# Nanobody design against a Peregrinibacteria acylphosphatase

The target is an acylphosphatase from unclassified Candidatus Peregrinibacteria.

Target sequence: MPAYKLKIHGKVQGVFYRDFARKQAEALDISGWAKNDSDGTVTAYIQGEEDKIDYFLVLLWSGPEASKVQNIQKEPSVEDPMITLFEIRYD

Starting nanobody, numbered sequentially along the chain: DVQLQASGGGSVQAGGSLRLSCVASQNIYSISMMGWYRQVPGSQRERVALIVGSYAEYAGSVEGRFTISRDNAKNSIYLQMNNLKPEDSAVYYCRANFGGDYWGQGTQVTVSS

Structure prediction before any mutation:
């Protein structure tokens, strides 16, 4: 199953971005996590079917109404079978 | 490194159509996001449309009038712009996000009333 690590730039903290990501991931059977980083970005790990990941990325580029996504860096990663849900991680 | 060449701009009357093209210097299979943005002098560049895989999303102001598409064999994306309005006048830029963030030089669209 494809897996990716994302770094999301823009106005993406304090705007319910991670909650938005969790809701969309649950609807698309994408597992992983999202967390706020101290540099103002959101880091995420995602795994799921490639077609569903493509749609999820379209939604992440749009983001919730209060957000402004400037960039999403996507890098291949390794599937983790122990991760079965999408969770919000806190610093 | 990806180079992008945008073309297809020009002048049309309101209600007309134009088709923009953007050719990438590399295979676009692995490009995670491609899109079209536009900028009016004195304003920030705004997103018009984007495509990831086979999925597209549009700004509300152009939905139903503009269509983004991709042709992987030609390493190209397109923007079909129908029912053009004077407020669509801008420089249009294509963008590719693939490890890095890449922009074309832009193509001018001018819509006269």
């Amino acid at each position: 199953m494809p897996a990716y690590k994302l770094k999301i730039h823009g106005k993406v903290q304090g705007v319910f971005y991670r909650d938005f990501a969790r809701k969309q991931a649950e609807a698309l059977d994408i597992s992983g996590w999202a967390k706020n980083d101290s540099d103002g970005t959101v880091t995420a790990y995602i795994q799921g079917e490639e077609d569903k990941i493509d749609y999820f990325l379209v939604l992440l580029w749009s983001g919730p109404e209060a957000s402004k996504v400037q960039n999403i860096q996507k890098e291949p990663s390794v599937e983790d079978p122990m991760i079965t849900l999408f969770e919000i991680r806190y610093d | 490194d990806v180079q992008l060449q945008a073309s297809g701009g020009g002048s049309v009357q309101a209600g007309g159509s134009l088709r923009l093209s953007c050719v990438a210097s590399q295979n676009i299979y692995s490009i995670s996001m491609m899109g079209w943005y536009r900028q009016v002098p004195g304003s920030q560049r705004e997103r018009v449309a984007l495509i990831v895989g086979s999925y597209a999303e549009y700004a509300g102001s152009v939905e139903g009038r503009f269509t983004i598409s991709r042709d992987n064999a030609k390493n190209s994306i397109y923007l079909q712009m129908n029912n053009l309005k004077p407020e669509d006048s801008a420089v249009y830029y294509c963008r590719a996000n693939f490890g890095g963030d890449y922009w074309g030089q832009g193509t001018q669209v001018t819509v006269s009333s």

All structures and binding outcomes here are computed predictions, not measurements.

## Round 1: E57V and N97K

Binder E57, in CDR2, rests on target V58 and hydrogen-bonds to S62. Binder N97, in CDR3, lies against target W61 and hydrogen-bonds to N71.

With both replaced, predicted affinity is far lower, and the starting design remains the incumbent. The model cannot place the variant reliably. Disrupted hydrogen bonds may be responsible, but the two effects cannot be separated.

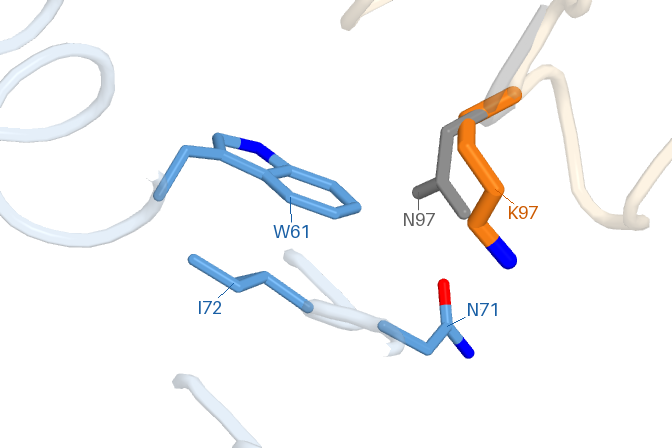
N97K near target W61, N71 and I72, with the old side chain gray, the new one orange and target residues blue. The close-ups each come from a single predicted structure, whose polar contacts are dashed; a bond that most other predictions lack is treated as absent in the text.

## Round 2: L50I and N97W

Binder L50, in CDR2, sits against target V58 and W61, while N97 again gives up its amide beside target N71.

This pair also has far lower predicted affinity and is dropped. No dependable binding geometry emerges. Tryptophan may be too bulky here, although isoleucine could contribute.

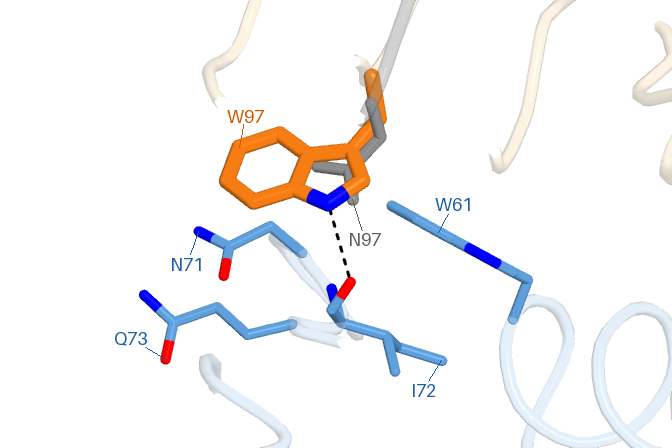
N97W with target W61, N71, I72 and Q73.

## Round 3: S32K and S54V

In CDR1, binder S32 touches target K74. In CDR2, S54 only grazes target D51.

Predicted affinity is far lower, so neither substitution is kept. Binder K32 merely brushes target W61, N71 and I72, and V54 makes no lasting contact. The hydrogen bonds from binder R47 to the target W61 backbone and from binder Y55 to target D51 disappear. Repulsion from target K74 is one possible cause.

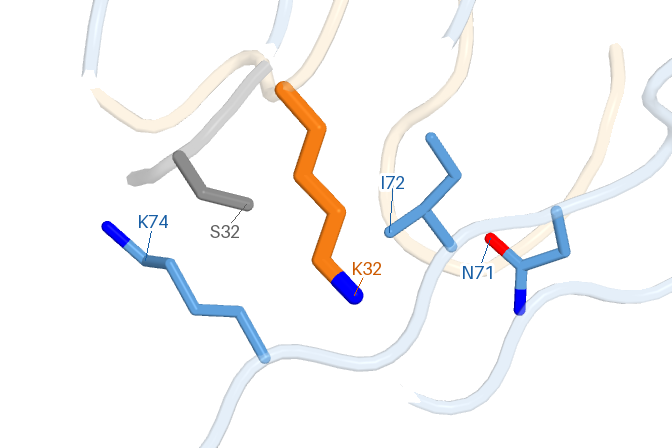
S32K with target N71, I72 and K74.

## Round 4: G53R

Binder G53, in CDR2, makes only marginal contact with target D54.

Arginine gives lower predicted affinity and is discarded. It forms a salt bridge with target D54, but binder R47 and L50 shift toward target S62, and S32 loses target K74. The large side chain seems to gain its bridge by disturbing the surrounding fit.

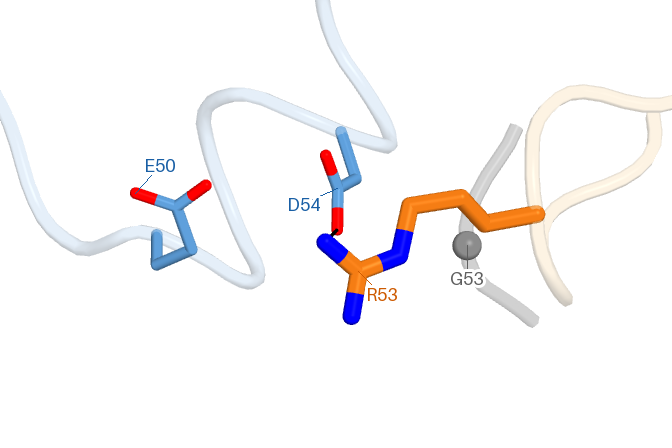
G53R with target E50 and D54.

## Round 5: D101E

Binder D101, in CDR3, lies at the edge of the interface, just reaching target N71.

Predicted affinity is essentially unchanged, and the incumbent stays. Binder R95 gains a hydrogen bond to target N71, but the glutamate itself remains peripheral, which may be why its extra length matters little.

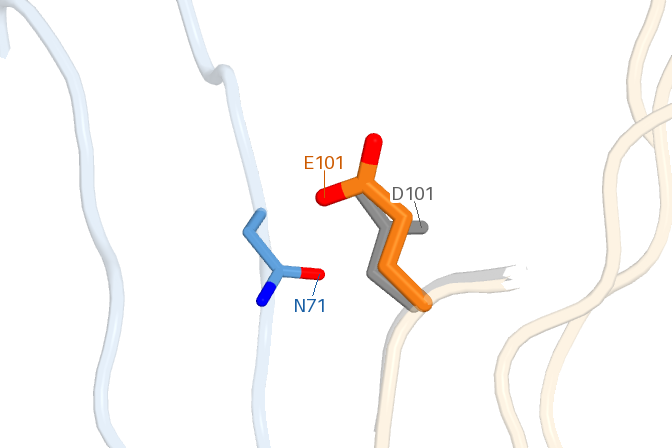
D101E with target N71.

## Round 6: S32D and D101E

D101E returns, now with an acid replacing binder S32 beside target K74.

Predicted affinity is higher, and this design becomes the incumbent. Binder D32 forms a salt bridge with target K74, and R95 again bonds to target N71. Since D101E alone makes little difference, the new charge pair is the likely source of the gain.

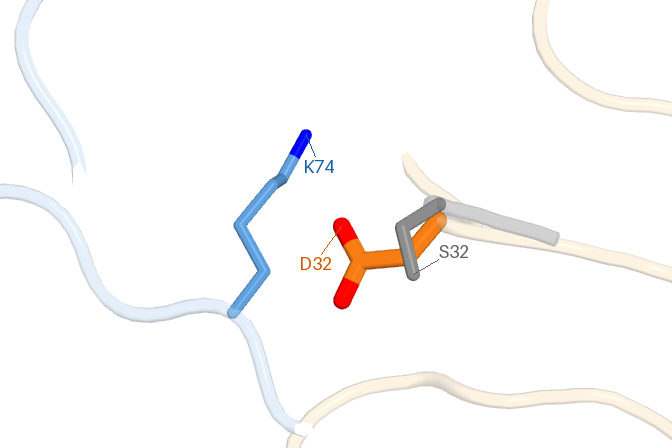
S32D with target K74.

## Round 7: D32G and L50F

These substitutions remove binder D32, which pairs with target K74, and enlarge L50, which rests on target W61.

The variant is set aside with far lower predicted affinity. Its placement on the target is uncertain. Glycine cannot form the salt bridge and phenylalanine may crowd the tryptophan, so either could be costly.

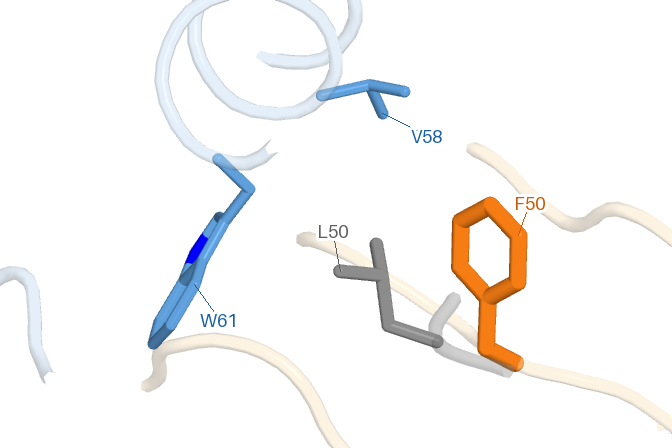
L50F with target V58 and W61.

## Round 8: E57D

Binder E57 lies against target V58 and S62, hydrogen-bonding to the serine.

Shortening it leaves predicted affinity about level, so the incumbent keeps E57. Aspartate scarcely reaches either target residue, suggesting that these contacts contribute little.

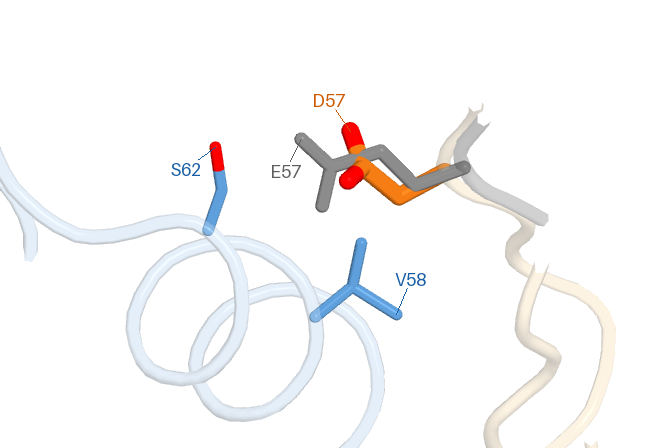
E57D with target V58 and S62.

## Round 9: Y55I

Binder Y55, in CDR2, covers target D51, D54, Y55 and V58 along a helix and hydrogen-bonds to D51.

Predicted affinity is lower with isoleucine, and the tyrosine stays. The new side chain retains the other helix contacts but loses target D51. Tyrosine's reach and hydroxyl group probably suit this partly polar surface better.

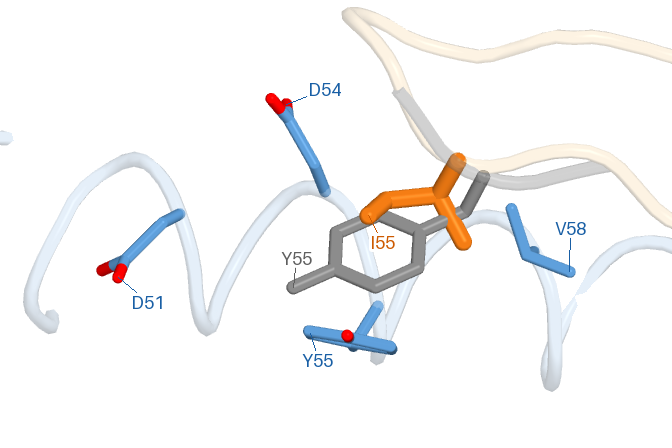
Y55I with target D51, D54, Y55 and V58.

## Round 10: L50I and V52H

Binder L50 contacts target W61, and V52, also in CDR2, nestles against target D54, L57 and V58.

Together the substitutions yield far lower predicted affinity and are dropped. Histidine keeps valine's partners, and isoleucine touches target V58, W61 and S62. However, binder D32 loses its salt bridge, and the bonds from binder R47 to target W61 and binder Y55 to target D51 break. Altered side-chain shapes may shift the whole nanobody, though neither substitution is isolated.

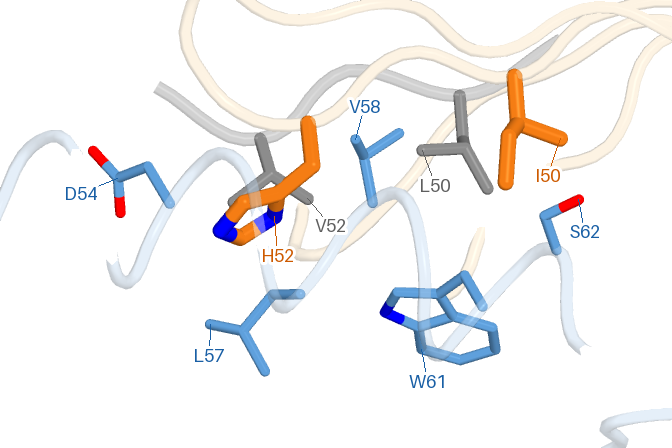
V52H and L50I with target D54, L57, V58, W61 and S62.

## Round 11: M33E and F98N

Binder M33, in CDR1, leans on target W61. F98, in CDR3, has no consistent target contact.

Predicted affinity is far lower, and the incumbent holds. Binder E33 hydrogen-bonds to target W61, while N98 makes no stable contact. Binder R95 and N97 lose their bonds to the target Q70 backbone and N71, respectively. Burying a charge may be costly, or F98 may help shape CDR3.

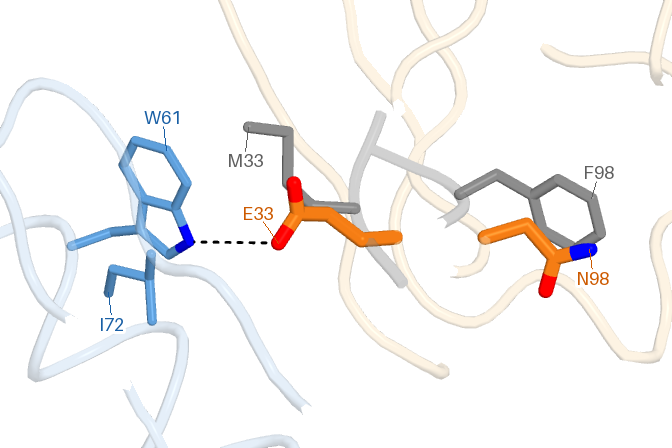
M33E and F98N with target W61 and I72.

## Round 12: S54R

Binder S54 is barely within reach of target D51.

With arginine, predicted affinity is higher, making this the new incumbent. Binder R54 forms a salt bridge with target D51 while the other contacts hold. Unlike position 53, this position appears to have room for a long, positive side chain.

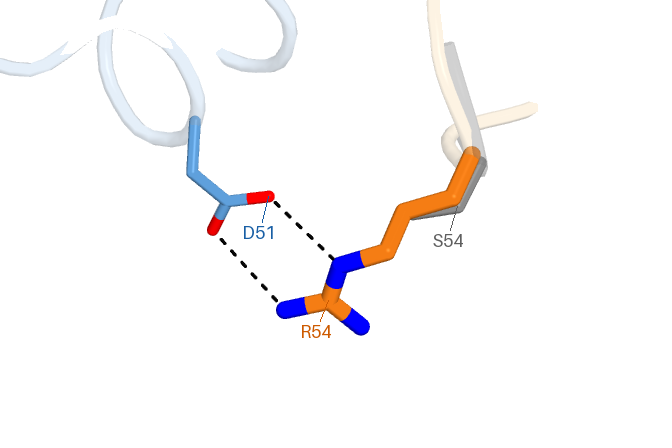
S54R with target D51.

## Round 13: Y55N and R95M

Binder Y55 bonds to target D51 and lies against target D54 and Y55. Binder R95, in CDR3, rests on target W61 and hydrogen-bonds to N71 and the Q70 backbone.

The result is far lower predicted affinity, and both original residues stay. The model finds no trustworthy complex. Asparagine offers less packing surface and methionine lacks arginine's hydrogen-bond donors, so two anchors may be weakened at once.

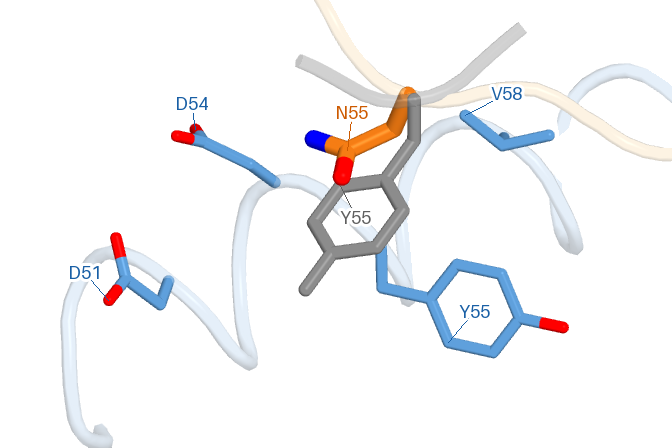
Y55N with target D51, D54, Y55 and V58.

## Round 14: L50P

In the incumbent, binder L50 touches target V58 and W61.

Proline makes little difference to predicted affinity and is not adopted. It keeps both contacts, although binder R47 and E57 lose their hydrogen bonds to target W61 and S62. A compact nonpolar side chain may suffice here.

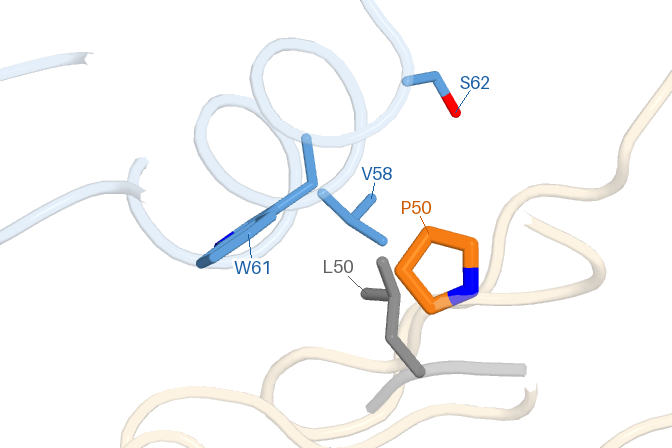
L50P with target V58, W61 and S62.

## Round 15: G53N and N97T

Binder G53 skims target D54, while N97 hydrogen-bonds to target N71 and the I72 backbone.

Predicted affinity is far lower, and the pair is rejected. Binder N53 gains a hydrogen bond to target D54, but T97 rests on target W61 without either of asparagine's bonds. Losing that grip on the target strand may matter, as may giving up glycine.

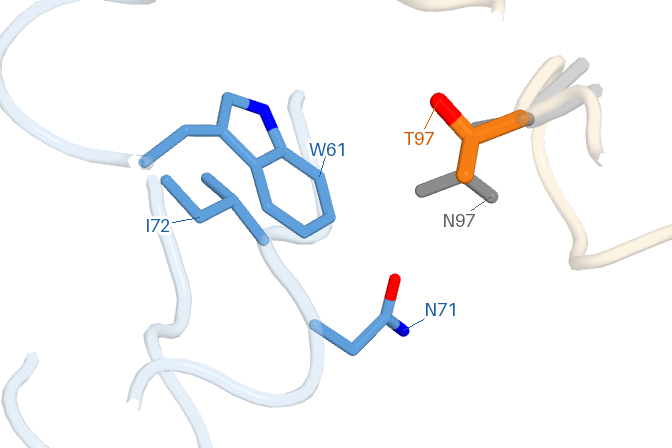
N97T with target W61, N71 and I72.

## Round 16: D32S

This substitution restores the starting serine in place of binder D32, the salt-bridge partner of target K74.

The reversion has lower predicted affinity, so D32 is retained. Serine hardly contacts the lysine. This single change supports the inference that the acid explains the gain in round 6.

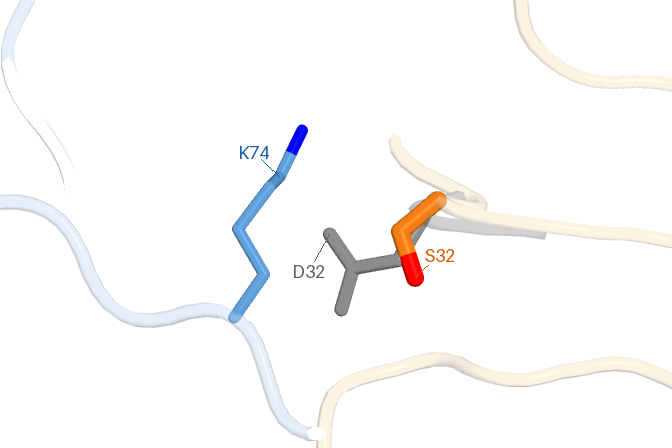
D32S with target K74.

## Round 17: M33W

Binder M33 sits against target W61.

Predicted affinity is lower for tryptophan, and the incumbent is unchanged. The new ring touches target W61 and hydrogen-bonds to the I72 backbone, but binder R95 loses contact with target W61 and its bond to N71. The added bulk probably displaces the arginine.

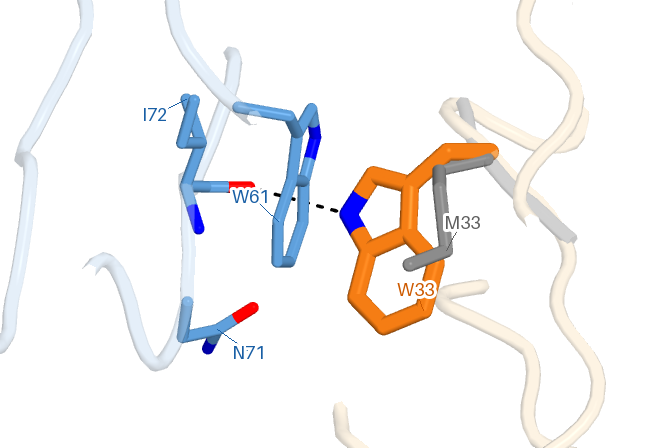
M33W with target W61, N71 and I72.

## The final design

The best design comes from round 12 and carries S32D, S54R and D101E. Its predicted affinity is far higher than that of the starting nanobody, and its interface is modelled with confidence.

Final sequence: DVQLQASGGGSVQAGGSLRLSCVASQNIYSIDMMGWYRQVPGSQRERVALIVGRYAEYAGSVEGRFTISRDNAKNSIYLQMNNLKPEDSAVYYCRANFGGEYWGQGTQVTVSS

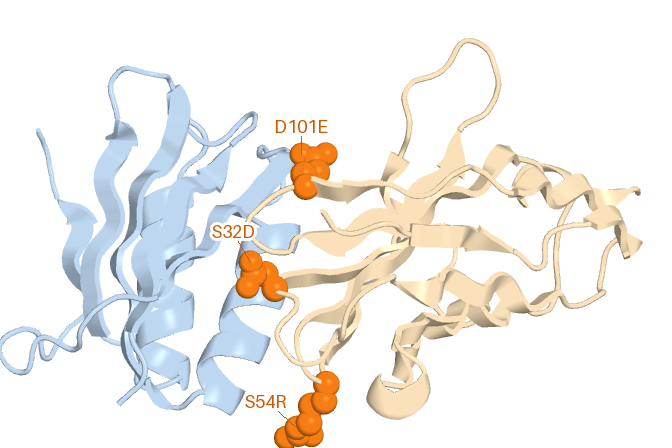
The whole final complex, with the target pale blue, the binder pale orange and side chains that differ from the start as orange spheres.

## What this target wants from a binder

The predictions favor complementary charges on either side of a nonpolar core: an acid at binder position 32 for target K74, and arginine at 54 for target D51.

In the core, they favor flexible methionine at binder 33 against target W61, leucine or proline at 50, and tyrosine at 55 along the helix. Binder V52 covers target L57 and V58, while R95 and N97 hydrogen-bond to the target strand from Q70 to I72. These three appear worth keeping, though they are only changed in pairs of substitutions. Framework R47 adds bonds to the target backbone at W61 and V69. Either acid serves at binder 57 and 101.

The predictions argue against bulk at binder 33, against replacing G53, and against stripping hydrogen-bonding groups from 55, 95 or 97. A new polar contact tends to raise predicted affinity only when the existing anchors stay in place.